The site on this MarR family transcriptional regulator poses a problem of mixed chemistry: its largely helical surface sets nonpolar side chains among lysines and glutamates, charged groups that are costly to strip of water. The binder is a 122-residue nanobody. All structures here are modelled, and the binding outcomes are predicted from them rather than measured.

Target sequence: MESVSVPIRNIVELVVTTKKSKDYVANIKSQFALSFEEIYILVYIYRGEKDCYNVKDIIKQSKFKPYYISKAVQNLKEKGLISKKRNDQDERTVAIQVSKIQHKKIKKLLMEIEAEIL

Starting nanobody: QVQLQESGGGLVQPGGSLTLSCAASGYRDSIYKMGWFRQAPGKENEGVAAILLFINYTTYADSVKGRFTISRDNAKDTVYLRMNSLKPEDTAIYYCASEVVTEDDDVDTIYWGQGTQVTVSS

Here is the predicted structure of the unmutated complex.
């Protein structure tokens, strides 16, 4: 996932920028009950616009520990925002399936978070 | 297609409580948000409370915050509006509404219940 460049040129800017980001994440968690890992996955799906994703690729790109990504995937599945599928040809591959309805729900949810938090 | 079935309205005294319910039938996976609107005599519809059916995110009109609570059952096919500390100004027809997402790029589709009367008077 490509990110917007934010200049951090000294320790004061690092502290201020980091604190502001942590406050946004805390607000999302308190108001929407979504962890940062869950939001990361939703954004990954939103930007990817695919109907299927390999969990292994998400782990690799995010650099979060596999347990945290697996937990977030399970929580999003329980919320109905994504589905899980085991690959019939590769037993060790777990895929995320995202229907057209789920894509629209994810888009609306992300826009609502933006409106409320930013 | 979503159909909404409301219940729980009635007459109560000031300070009393009522719980409205709204059962959704049809294709529930298409529902993004459910909520309650109300219309008092001579006034426009106003939003009262809303809940997303897939996460615990609720919103309330300022006039009902702290007195009303919206919730959903575990199956997510029924939403409730628990109304406490009712005032005469809460008297209105209360409508359940659902916001539905479709596979087509249509404008948001809102389905409405028939409405249930809540009357708060001595």

Numbering is sequential along each chain, not by an antibody scheme, and every change is made to the binder.

Were the binder to take on Y to E at position 32, Y to K at 57 and E to G at 99, the predicted result would be a large loss of binding. No reliable complex emerges. The changes remove rings lying against target K105, K108, L109 and F32, along with a salt bridge to K108, and any of these losses could contribute.

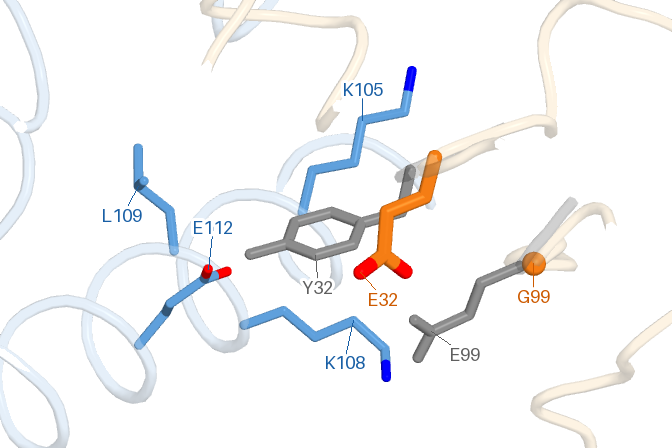
Y to E at position 32 and E to G at 99 are shown with old side chains gray, new ones orange, and target K105, K108, L109 and E112 blue. Dashes in these pictures mark polar contacts in a single prediction; the description keeps to bonds found in a majority of the models.

The next round examines F to Y at position 54 and D to G at 105, and the prediction is reduced binding. Binder Y54 trades packing against target L81 and L109 for contact and a hydrogen bond with K105, while Y32 loses its hydrogen bond to target E112. The added hydroxyl may draw the ring off the leucines, though the glycine's share is unresolved.

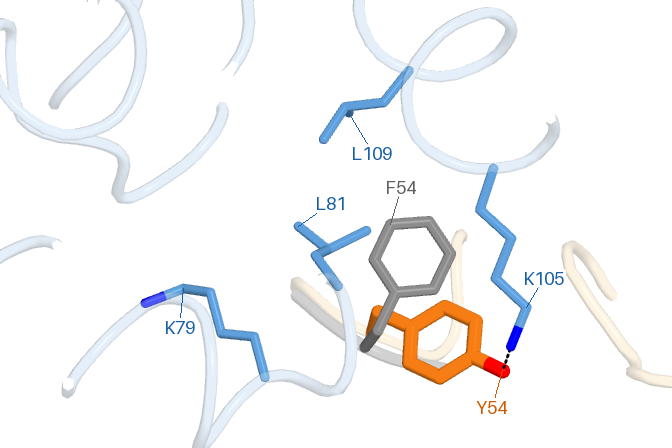
F to Y at position 54 is shown with target K79, L81, K105 and L109.

Owing to Y to A at position 32, K to R at 33, F to A at 54 and D to L at 108, the modelled interaction is severely undermined. The binder cannot be placed with confidence. Alanines presumably cannot cover target L109 as the rings do, and leucine cannot form the salt bridge to target K108.

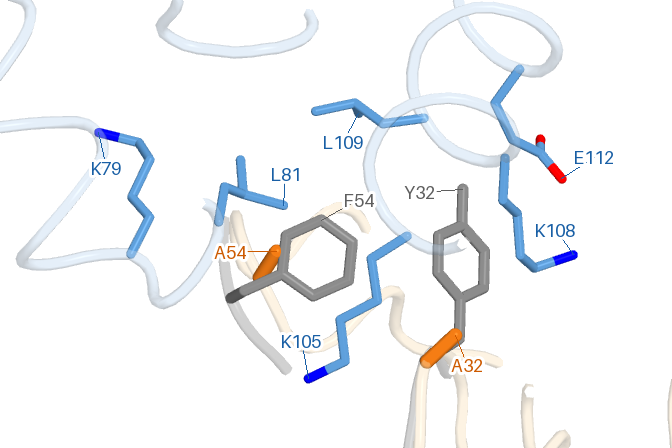
Y to A at position 32 and F to A at 54 appear beside target L81, K105, K108 and L109.

With L to K at position 52 and Y to L at 57, predicted affinity sinks below that of the working design, still the starting sequence. Binder K52 pairs with target E112, but binder K33 loses that pairing, suggesting that the lysines compete. L57 keeps contact with target F32, while binder Y32 stops packing against target L109.

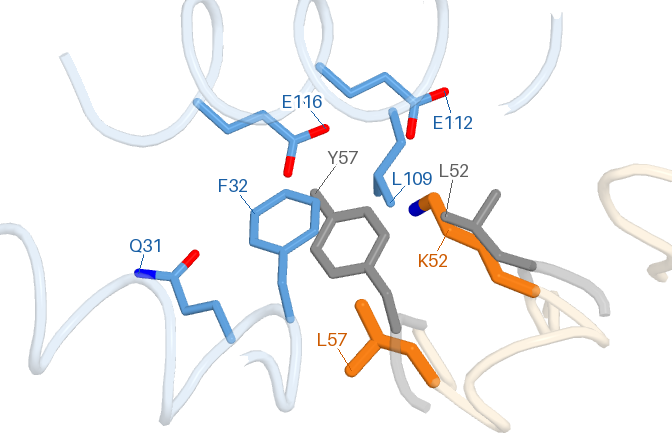
Y to L at position 57 and L to K at 52 appear with target Q31, F32, L109 and E112.

Engineered into the working design, K to R at position 33 and L to I at 52 tighten computed binding, and both are carried forward. R33 keeps the salt bridge to target E112 despite lying near positively charged K108, and I52 only grazes E112. Binder F54 shifts from target L109 to K105. These contacts do not clearly explain the gain.

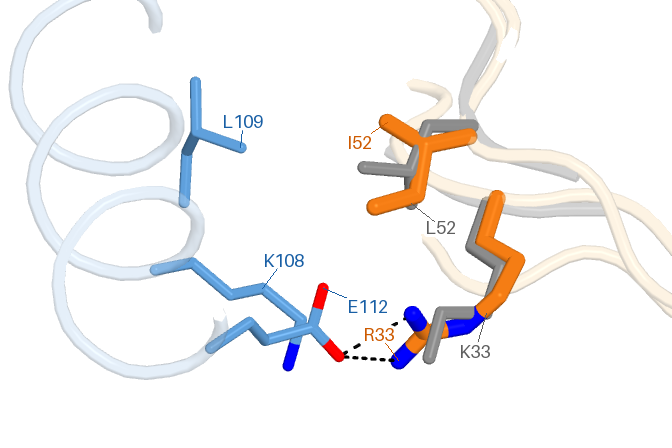
K to R at position 33 and L to I at 52 are shown with target K108, L109 and E112.

The combination of D to E at position 29, Y to F at 32, I to V at 55 and T to N at 102 seems to help binding in the model, and all four join the working design. Binder F32 gives up the tyrosine's hydrogen bonds but still rests against target K105, K108 and L109. V55 adds target L34, and binder F54 gains K79 and regains L109. Positions 29 and 102 keep their backbone hydrogen bonds. Better nonpolar packing plausibly outweighs the lost hydroxyl.

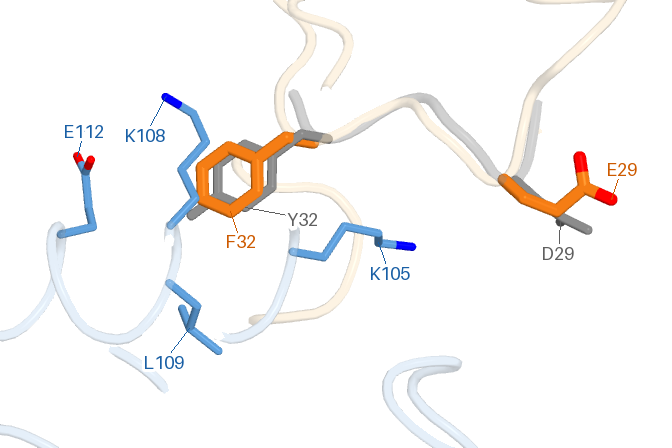
Y to F at position 32 and D to E at 29 appear beside target K105, K108, L109 and E112.

Were the binder to adopt F to D at position 32, F to M at 54 and D to S at 105, a loss of binding would be expected. D32 forms a salt bridge with target K108, but neither it nor M54 covers target L109. Charge pairing appears a poor substitute for that packing. S105 retains the backbone hydrogen bond to target K104.

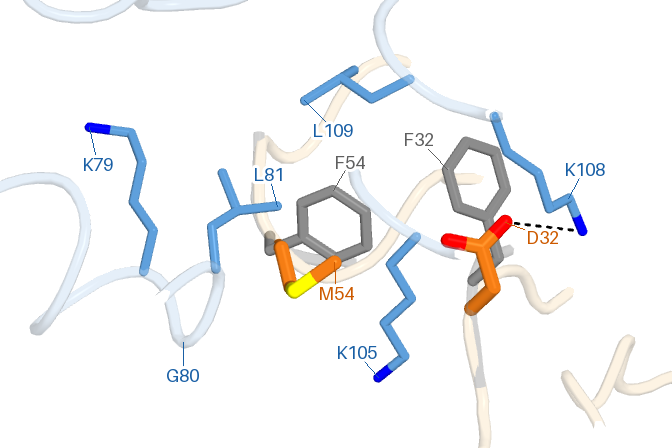
F to M at position 54 and F to D at 32 are drawn with target L81, K105, K108 and L109.

For F to L at position 54, V to T at 55, E to Y at 99 and D to N at 108, the prediction is sharply reduced binding. No dependable arrangement is found. Likely causes include the loss of the carboxylates paired with target K108 and a smaller, more polar surface facing target L34, L81 and L109.

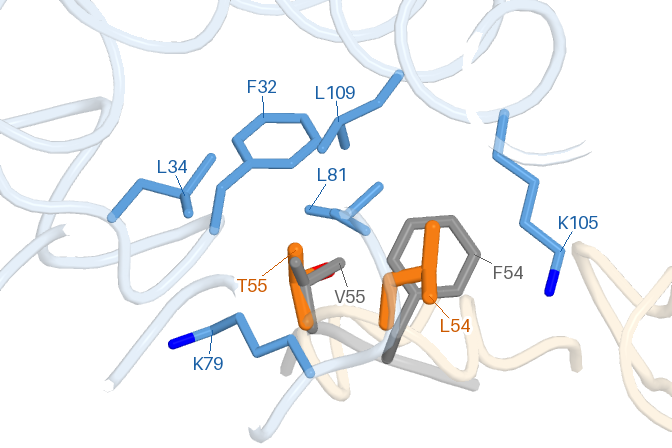
V to T at position 55 and F to L at 54 appear with target F32, L34, L81 and L109.

Through F to W at position 32, N to T at 56 and E to P at 99, the computed interaction is undermined. The bulkier W32 keeps target K108 but leaves K105 and L109, and proline forfeits the salt bridge to K108. A new hydrogen bond from T56 to the backbone of target Q31 apparently fails to compensate.

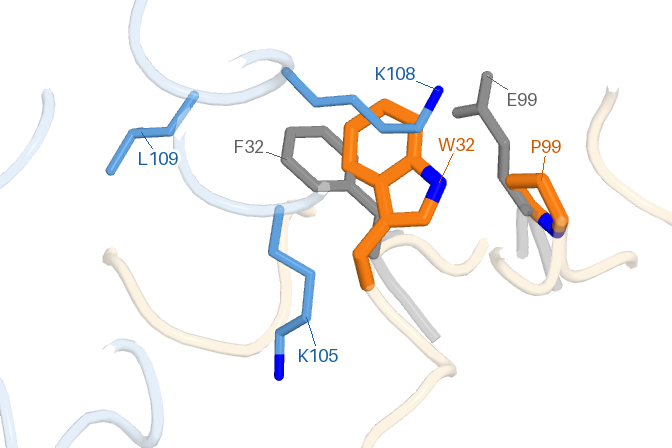
F to W at position 32 and E to P at 99 are shown with target K105, K108 and L109.

With S to T at position 30, F to I at 32, N to I at 56 and D to E at 108, predicted affinity falls far below that of the working design. T30 still meets target I101, but I32 loses target K105 and L109, and I56 loses A33. Binder E108 no longer forms a salt bridge with target K108, suggesting that side-chain length matters as well as charge.

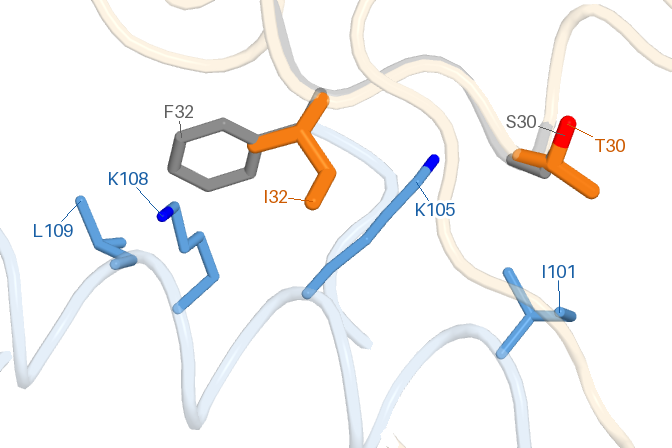
F to I at position 32 and S to T at 30 appear beside target I101, K105, K108 and L109.

Introduced together, E to N at position 29, S to A at 30, R to P at 33 and N to T at 56 greatly loosen modelled binding. The new contacts are too uncertain to read. Proline removes the charge paired with target E112 and may also distort the backbone beside binder F32.

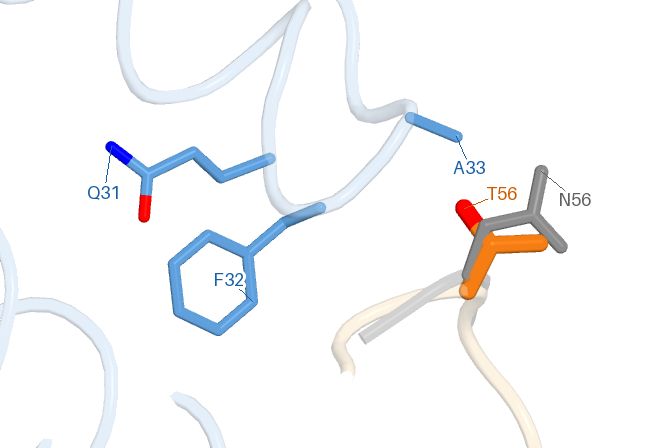
N to T at position 56 is shown with target Q31, F32 and A33.

The set of E to W at position 29, F to D at 32, V to Y at 55 and D to Y at 106 seems to hurt predicted binding badly. The model settles on no trustworthy complex. Tyrosine may crowd the space that valine occupies among target F32, L34, K79 and L109, while the ring at position 32 and the acid paired with target K104 both disappear.

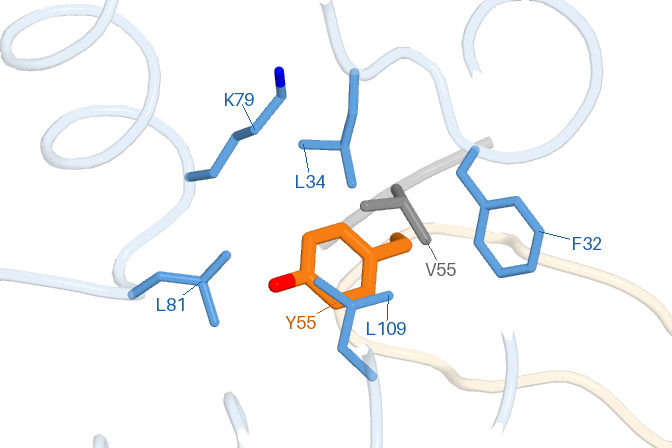
V to Y at position 55 is drawn with target F32, L34, K79, L81 and L109.

Were the binder to take on E to Y at position 29, I to Q at 31, E to D at 99 and E to M at 103, the computed result would be weaker binding. Y29 adds contacts with target S99 and I101, and Q31 and M103 behave much like their predecessors. However, the shorter D99 pairs with target K108 without packing against it, and binder D106 loses its salt bridge to K104, which may explain the decline.

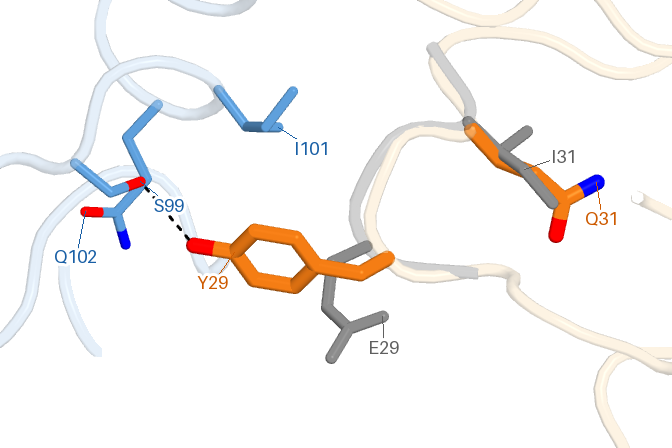
E to Y at position 29 and I to Q at 31 appear with target S99, I101 and Q102.

This round examines N to G at position 56, Y to R at 57 and D to S at 105, and the prediction is enhanced binding. All three enter the working design. R57 preserves packing against target Q31 and F32, adds a hydrogen bond to Q31, and replaces tyrosine's hydrogen bond to E116 with a salt bridge. G56 relinquishes target A33, and S105 keeps its backbone bond to K104. Arginine is a plausible source of the gain, but it is not tested alone.

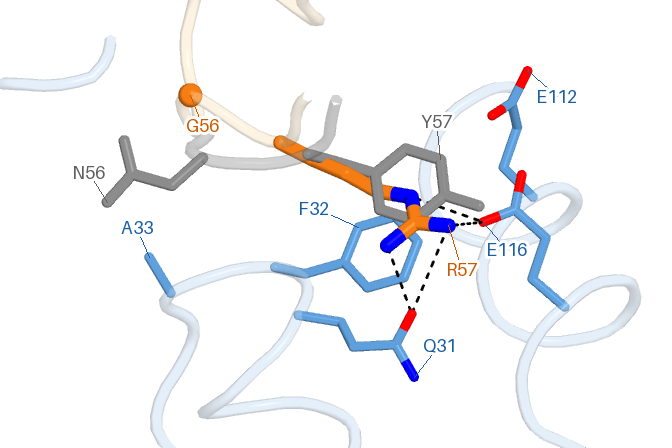
Y to R at position 57 and N to G at 56 are shown with target Q31, F32, A33 and E116.

Owing to Y to E at position 27, R to F at 33, I to D at 52 and V to I at 55, the predicted interaction is heavily undermined. The binder finds no convincing placement. Target E112 loses its arginine partner and would face a potentially repulsive aspartate, and the ring against target I101 is gone. Isoleucine at 55 is a less likely cause, since the starting design accommodates it.

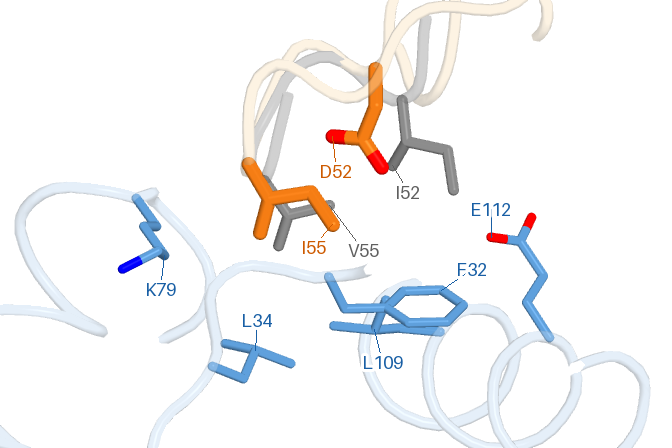
V to I at position 55 and I to D at 52 appear beside target F32, L34, L109 and E112.

With I to V at position 52, F to K at 54 and R to I at 57, expected affinity sinks far below that of the working design. No reliable complex results. Lysine would put a positive charge between target K79 and K105, where phenylalanine covers L81 and L109, and isoleucine cannot pair with target E116.

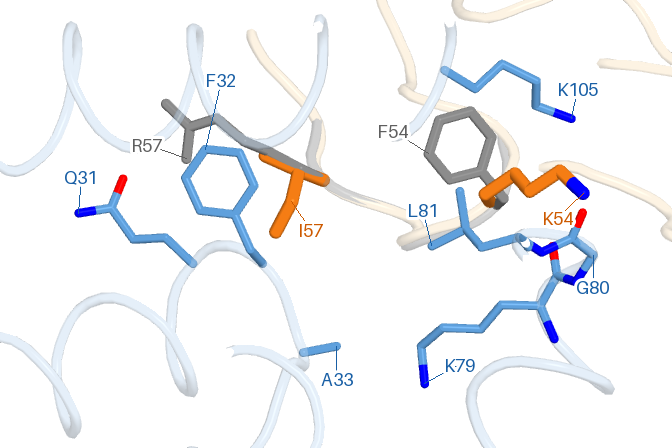
F to K at position 54 and R to I at 57 are laid onto the earlier design's pose, with target Q31, F32, K79, L81 and K105.

The best design overall is the working design that emerges from round 14, predicted to bind far better than the start, with a confidently modelled interface.

Final sequence: QVQLQESGGGLVQPGGSLTLSCAASGYRESIFRMGWFRQAPGKENEGVAAIILFVGRTTYADSVKGRFTISRDNAKDTVYLRMNSLKPEDTAIYYCASEVVNEDSDVDTIYWGQGTQVTVSS

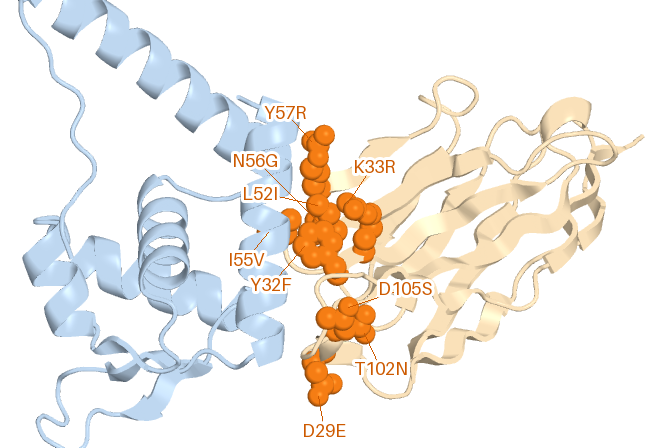
The whole final complex shows the target in pale blue, the binder in pale orange, and side chains that differ from the start as orange spheres.

The predictions favor a nonpolar center on target L109, ringed by complementary charges, although grouped changes leave each residue's contribution an inference. The center calls for phenylalanine at binder positions 32 (CDR1) and 54 (CDR2) and a compact aliphatic residue such as valine at 55. Together these cover the target's leucines, its F32 and probably the hydrocarbon stems of its lysines. Around them, arginines at 33 and 57 meet target E112 and E116, while in CDR3, E99 and D108 pair with target K108 and D106 with K104. Binder positions 29 and 105 bond through the backbone and appear less particular.

The predictions disfavor resizing the central rings or making them charged, adding a hydroxyl at 54, placing bulk or polarity at 55, putting a charge at 52, removing the positive charge at 33, and altering the charge or length of the acids at 99 and 108. In these models, a new polar contact does not repay the loss of packing on target L109.